# Reading a minibinder interface on a bacterial MIP18 family-like protein

The surface this binder covers is mostly β-strand, with a short helical stretch beside it and a mixture of charged, polar and small hydrophobic side chains. It belongs to a bacterial MIP18 family-like domain-containing protein, and the binder is a three-helix miniprotein of 64 residues.

Target sequence: MRIHDSGEAKLQRRMPAAAPAPEGAGLVEQIKARIQEVHDPEIPVNLYDLGLIYEIRPSAASRSCVIRMTLTSANCPEAQSLPVQVQQAAESVDGIDHAHVVLVWEPAWDKSMMSDEAQLHLGLL

Starting binder: GRLSPDEAYEEGWRKFEAFMVRLERRLIALGVTEARRRAITSRAFRFIERNYLNSPEAWRRLAA

Modelled complex:
């Protein structure tokens, strides 16, 4: 949203990058680490720490993953690209050829779903 | 009765994974190379995605 803002529009910088998944981590941890590289266009926090990822369901045997996620607002056009970015993040993990993202609206997202670190970064704690 | 959206996701996921695992096992048994197996399973995934994963109704069909 702040693409055209000047001077004072950026109230917060992005959180520090999340650590990479440890060597030998399972698929869920590897996919989480890649999703932590995807950021919301309005809030300077990655999608996982925002609490937008409700379920990561991989299968090593089928080399596939289904992810259930939500958005902070259905009204933001830039946010409509986030499911594709999450799909691509999961597909970048060795052992996953294909991912599919299911957008869900229940439970509705709210700020309390953010990680404690994200809430501290945004000044909400 | 009709499965709830959550029941459809759970059962549909199980059927999806079982299908993809059986497909891979069959291709291995037939001696298909890894590169060809990935191409075949990629097409199968895209077919399932297009037809079964994009609405609650589609997930119910997958679960059935």
């Amino acid at each position: 949203m702040r693409i055209h803002d000047s001077g004072e529009a950026k109230l917060q910088r992005r959180m520090p990058a999340a650590a990479p998944a440890p060597e030998g981590a399972g698929l869920v941890e590897q996919i989480k680490a890649r999703i932590q590289e995807v950021h919301d266009p309005e809030i300077p926090v990655n999608l996982y720490d925002l609490g937008l990822i409700y379920e990561i369901r991989p299968s090593a045997a089928s080399r596939s993953c289904v992810i259930r996620m939500t958005l902070t607002s259905a009204n933001c056009p830039e946010a409509q690209s986030l499911p594709v970015q999450v799909q691509q993040a999961a597909e970048s993990v060795d052992g996953i050829d294909h991912a599919h993202v299911v957008l869900v609206w229940e439970p509705a997202w709210d700020k309390s779903m953010m990680s404690d670190e994200a809430q501290l970064h945004l000044g909400l704690l | 009765g009709r499965l709830s959206p959550d029941e459809a996701y759970e059962e549909g996921w199980r059927k999806f994974e079982a299908f993809m695992v059986r497909l891979e096992r069959r291709l291995i048994a037939l001696g298909v190379t890894e590169a060809r197996r990935r191409a075949i399973t990629s097409r199968a995934f895209r077919f399932i995605e297009r037809n079964y994963l994009n609405s609650p109704e589609a997930w119910r069909r997958l679960a059935a």

All structures and outcomes here come from computation, and none from measurement. Each variant mutates the binder and is compared with the best design so far, from which it is made.

## 1. M20H

What happens with M20H, when the binder's methionine on helix 1 only grazes target S62? The mutation is expected to reduce affinity, so methionine stays. No reliable complex emerges, and so faint an original contact does little to explain why.

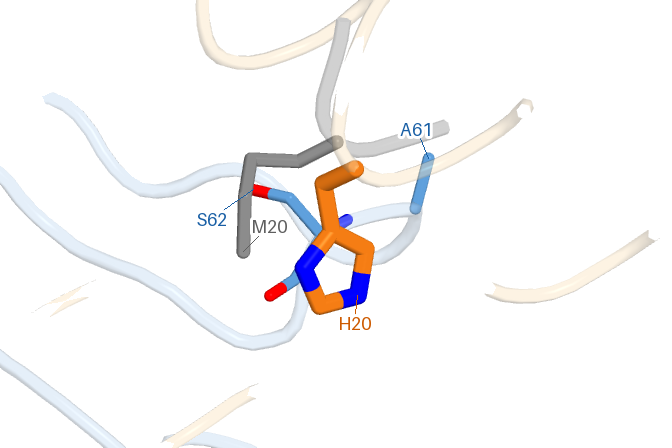
M20H near target A61 and S62, with the old side chain gray, the new one orange and target residues blue. Here and below, any dashes link polar atoms that lie close in one sampled model; the text counts only contacts that most of the models share.

## 2. W59I

On helix 3, binder W59 rests against target V66 and V102. How does the smaller side chain of W59I fare? Predicted affinity falls, and the binder's placement becomes uncertain. Isoleucine is still hydrophobic, but probably lacks the reach and breadth of the indole ring.

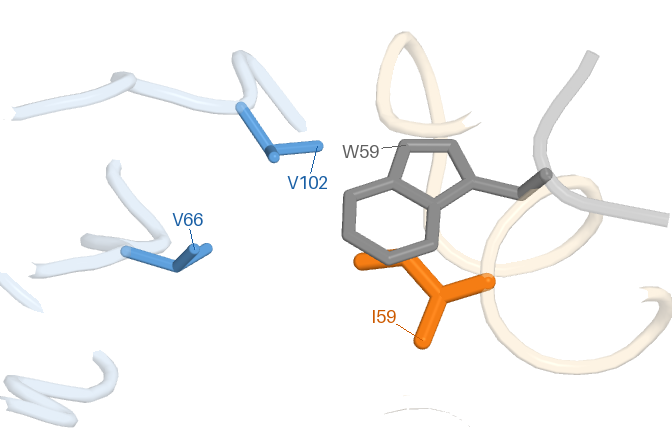
W59I beside target V66 and V102.

## 3. W13F

Binder W13, on helix 1, lies against target R57, S59 and V66. What does a smaller ring, W13F, do here? It is expected to enhance affinity and is carried forward. Phenylalanine keeps the contacts with R57 and V66, and may fit more easily against the valine and the arginine's hydrocarbon stem.

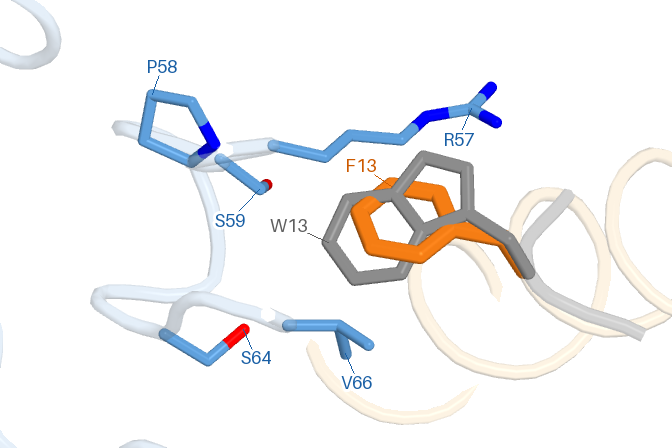
W13F among target R57, P58, S59, S64 and V66.

## 4. E49A/L53Y

Binder E49 on helix 2 and L53 in the following loop both touch and hydrogen-bond to target H100, L53 through a backbone bond. What follows from E49A/L53Y? A large loss of affinity is expected, with no dependable binding arrangement. Alanine cannot make glutamate's hydrogen bond, though the bulky tyrosine could also contribute.

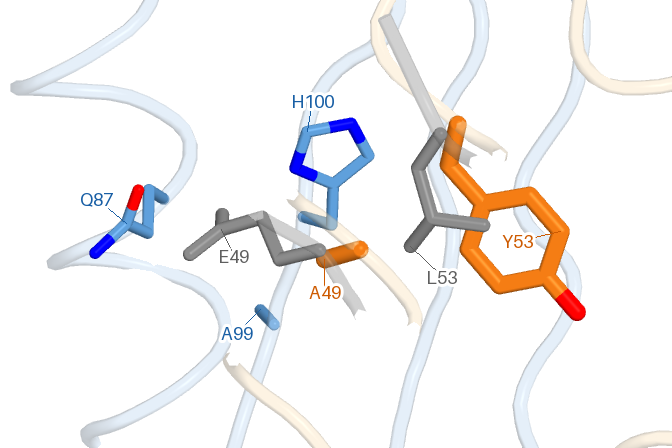
E49A/L53Y near target Q87, A99 and H100.

## 5. F13Q

The binder's F13 now covers target R57 and V66. How does a polar replacement, F13Q, compare? It is expected to reduce affinity sharply, and the binder cannot be placed reliably. Glutamine presumably lacks the broad nonpolar face that both aromatic residues offer this patch.

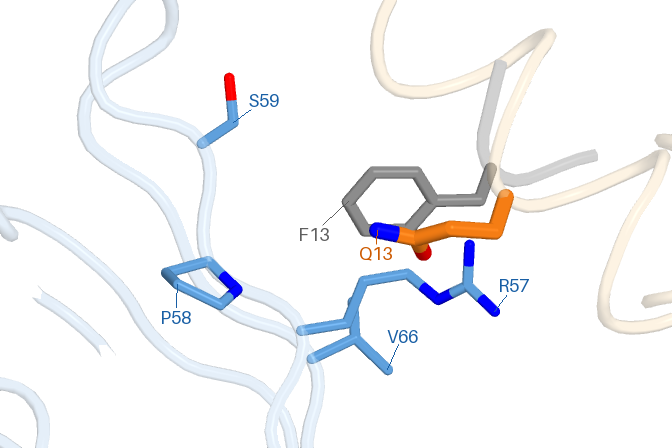
F13Q with target R57, P58, S59 and V66.

## 6. E17Q

On helix 1, binder E17 touches target S59 and hydrogen-bonds to it. What if E17Q keeps the shape and removes the charge? Modelled affinity drops steeply, leaving no trustworthy complex. A carboxylate may be a better partner for the serine than a neutral amide is.

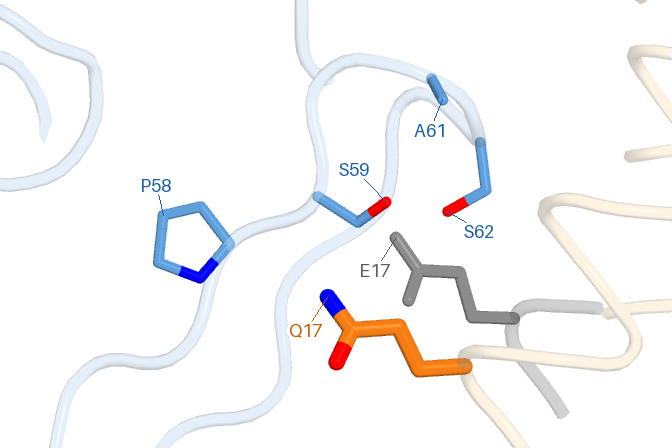
E17Q near target P58, S59, A61 and S62.

## 7. E49D/N54D

Binder E49 hydrogen-bonds to target H100, which the binder's loop residue N54 only brushes. What do two aspartates, E49D/N54D, bring? Together they are expected to reduce affinity greatly, and the docking is unresolved. The shorter acid at 49 may fall short of the histidine, but its effect cannot be separated from the added charge at 54.

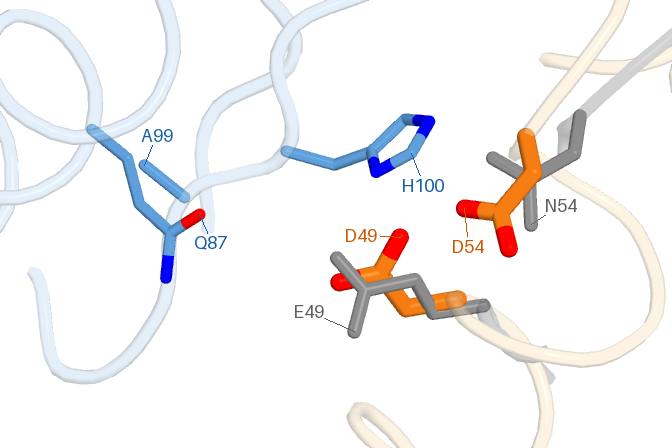
E49D/N54D beside target Q87, A99 and H100.

## 8. F45Q

From helix 2, binder F45 spreads over target S64, H98, A99 and H100. With these largely polar neighbors, how does F45Q do? Much weaker binding is predicted, without a credible bound structure. Histidines offer flat faces as well as polar atoms, and a phenyl ring probably covers them better than a flexible amide.

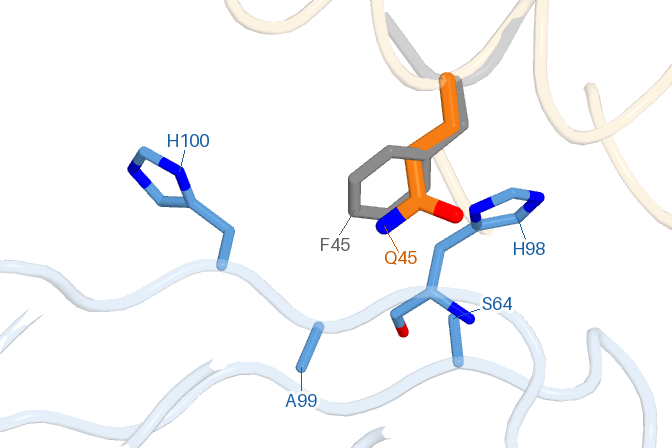
F45Q laid onto the earlier design's pose, with target S64, H98, A99 and H100.

## 9. F45W

What if that same binder phenylalanine, lying across target S64 and H98 through H100, grows through F45W? The larger ring is expected to reduce affinity. No clear placement results, so we can only infer that the site is sensitive to ring size and shape.

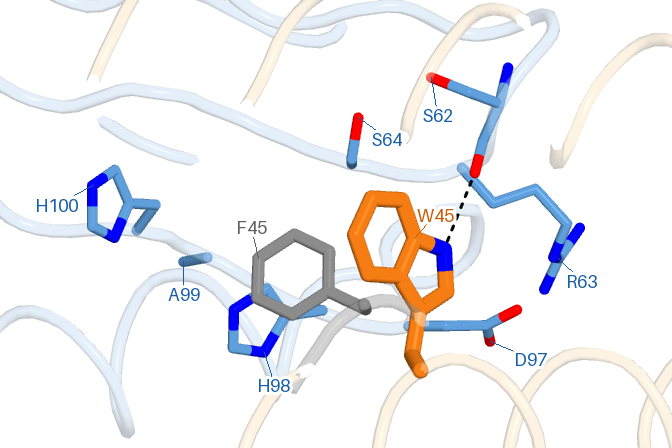
F45W among target residues including S64, H98 and H100.

## 10. S42Y

Binder S42, on helix 2, sits against target H98. What does S42Y make of that contact? Affinity is predicted to decline. Tyrosine still lies against H98, so its extra bulk finds no new partner, but the contacts do not explain the loss.

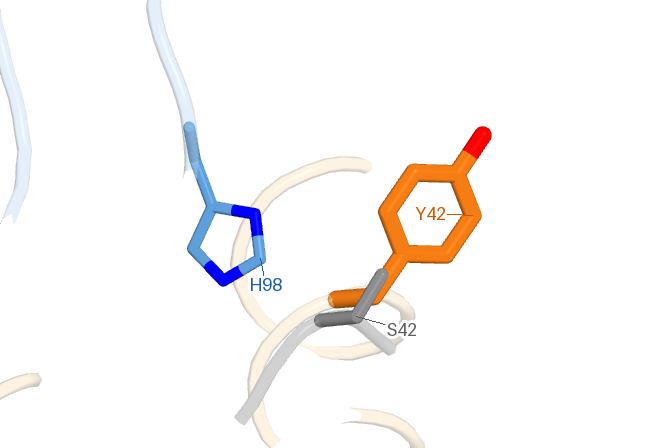
S42Y beside target H98.

## 11. E17T/L53N

Binder E17 hydrogen-bonds to target S59, while binder L53 meets target H100 through packing and a backbone hydrogen bond. Where does E17T/L53N lead? The pair is expected to reduce affinity substantially, and no convincing complex forms. Losing either the carboxylate or leucine's nonpolar surface could be responsible.

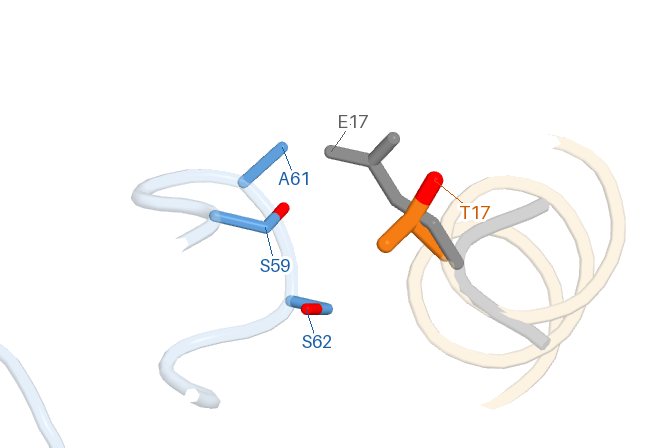
The E17T mutation of this pair, near target S59, A61 and S62.

## 12. F16M

In the best design so far, F16 on helix 1 makes only glancing contact with target S62 and S64. What comes of F16M? It is expected to enhance affinity, and joins W13F in the design. Methionine lightly touches target S64 and V66, while binder R14 now approaches the like-charged target R57. Neither change explains the gain, although a flexible side chain might let the helix settle more comfortably.

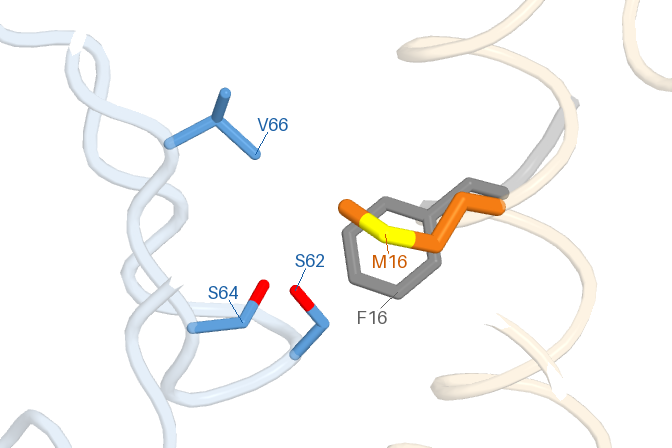
F16M near target S62, S64 and V66.

## 13. F13S/F45M

Binder F13 now contacts target R57, S59 and V66, and binder F45 still spans target S64 and H98 through H100. What happens when F13S/F45M replaces both rings? Predicted affinity falls a long way, and the binding geometry is uncertain. Lost aromatic packing is a likely cause, though the share of each mutation is unknown.

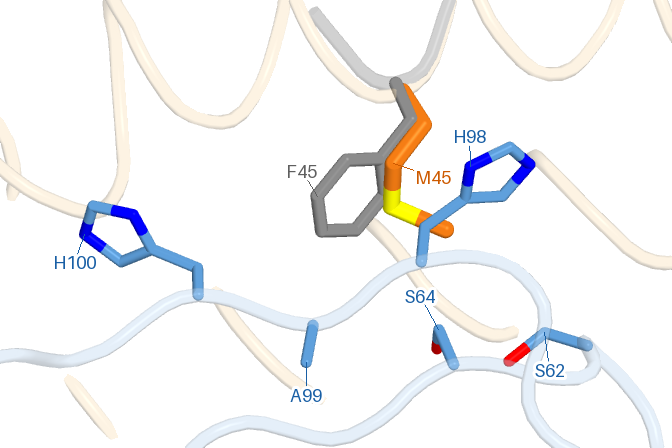
The F45M mutation of this pair, laid onto the earlier design's pose near target S64, H98 and H100.

## 14. S42E

At this stage binder S42 just skims target H98. How does an acid, S42E, suit that neighbor? It is expected to reduce affinity severely, with no reliable structure to inspect. Since tyrosine also loses ground here, the position may favor a small side chain.

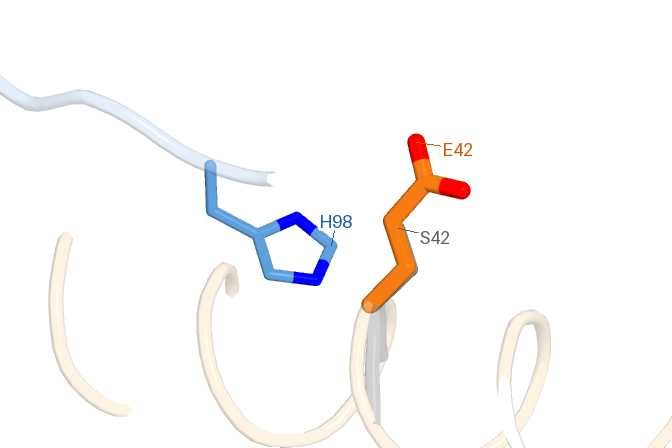
S42E laid onto the earlier design's pose, beside target H98.

## 15. F13W

With M16 in the binder, what does F13W do to the ring lying on target R57, S59 and V66? Restoring tryptophan brings a large predicted loss of affinity. The binder no longer has a well-defined placement, although the starting design has one with W13. The cost of the larger ring may therefore depend on the neighbor at binder position 16.

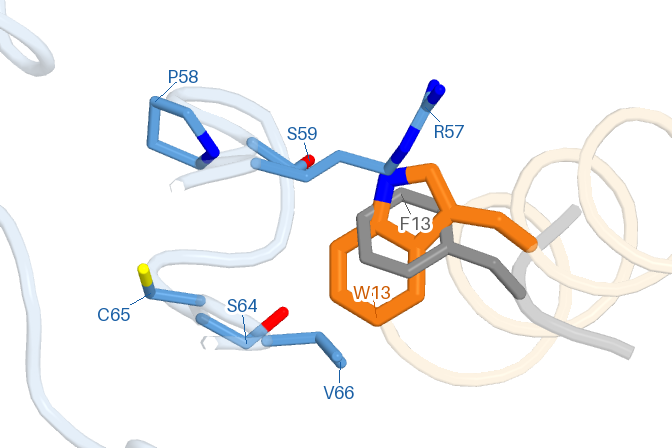
F13W among target residues including R57, S59 and V66.

## 16. M20F/T41Y

Binder M20 grazes target S62 and H98, and binder T41 on helix 2 also brushes H98. What do two added rings, M20F/T41Y, do? They are expected to reduce affinity. Binder F20 settles against target A61 and S62, which Y41 scarcely reaches, and binder R38 meets target R63. Binder R14 moves away from target R57, but binder F13 and E17 both lose their packing against target S59. The two new rings may compete for one small patch.

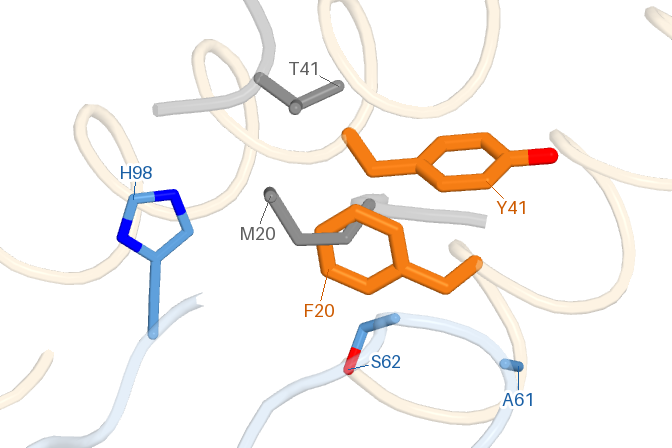
M20F/T41Y near target A61, S62 and H98.

## 17. F13W/F45Y

Binder F13 covers target R57, S59 and V66, and binder F45 the patch around target H98. How does enlarging both through F13W/F45Y turn out? Binding is predicted to be far weaker, and the complex is poorly defined. F13W alone already does this, so little can be concluded about the tyrosine.

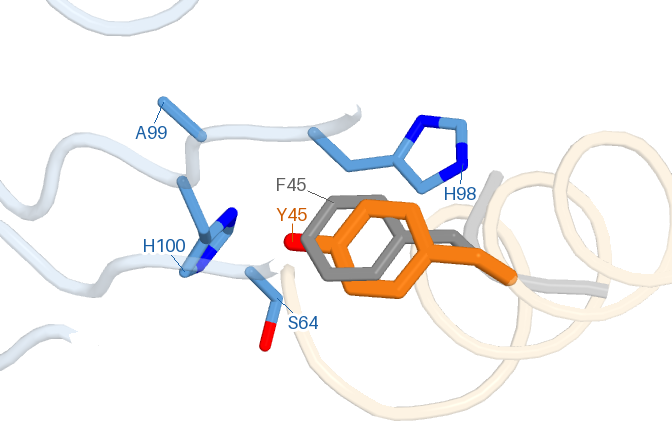
The F45Y mutation of this pair, with target S64, H98, A99 and H100.

## 18. E17D/M20F

Binder E17 touches and hydrogen-bonds to target S59, while binder M20 hardly reaches target S62 and H98. What is the effect of E17D/M20F? This pair is expected to enhance affinity, and both mutations are kept.

Aspartate preserves the hydrogen bond, and phenylalanine lies against target A61 and S62. On binder helix 2, R38 gains packing against target R63, T41 against target S62, and S42 hydrogen-bonds to target H98. Binder R14 leaves the like-charged target R57, while binder F13 and V21 lose their packing against target S59 and A61, respectively. The shorter acid may help the binder settle around the new ring, but neither mutation is tested alone.

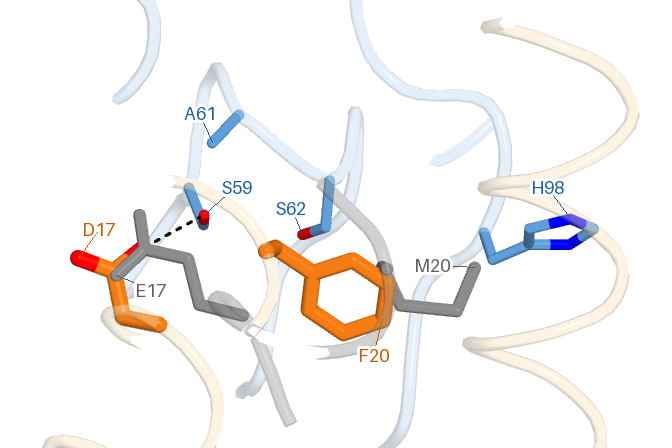
E17D/M20F with target S59, A61, S62 and H98.

## 19. F45H

Binder F45 now rests on target S64 and H98. What does a polar ring, F45H, offer? It is expected to reduce affinity greatly, so phenylalanine stays. The histidine touches target H98 and H100 and hydrogen-bonds to the latter, and binder D17 gains a bond to target S62. However, binder F20, T41 and S42 lose packing against target A61, S62 and H98, respectively. The added hydrogen bonds apparently cannot make up for the looser fit.

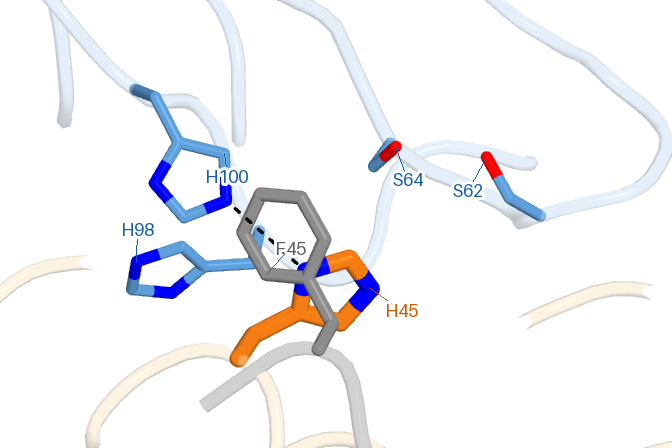
F45H near target S62, S64, H98 and H100.

## What this target wants from a binder

The best design overall is variant 18, which carries W13F/F16M/E17D/M20F and is expected to bind far more strongly than the start.

Final binder: GRLSPDEAYEEGFRKMDAFFVRLERRLIALGVTEARRRAITSRAFRFIERNYLNSPEAWRRLAA

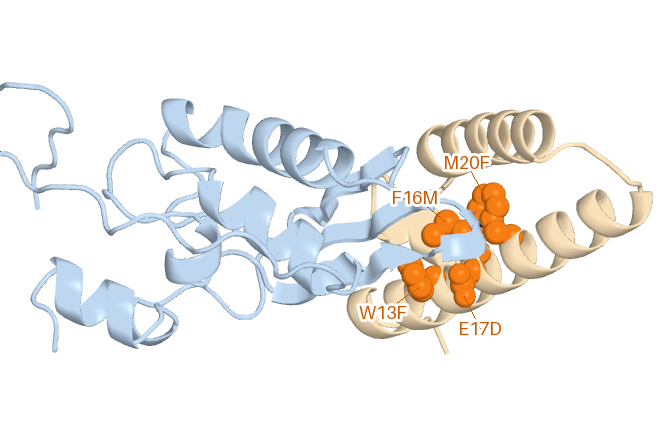
The final complex, with the target pale blue, the binder pale orange and side chains that differ from the start as orange spheres.

The predictions favor phenylalanine at binder position 13, over target R57 and V66, and at 45, over target S64 and H98. They prefer tryptophan to isoleucine at 59, against target V102, and methionine to phenylalanine at 16. Phenylalanine at 20, covering target A61 and S62, is favored together with aspartate at 17.

Around this packing, the favored design hydrogen-bonds to target S59 through an acid at 17, to target H98 through a small serine at 42, and to target H100 through E49 and a backbone bond at L53, though those last two are only mutated in pairs. Binder D6 and E10 form salt bridges with target R68 and R57, whose value no variant tests.

The predictions argue against larger rings or polar replacements at binder positions 13 and 45, a neutral amide at 17, bulk at 42, and rings at both 20 and 41. On this surface they favor well-sized aromatic side chains, with hydrogen bonds that leave their packing intact.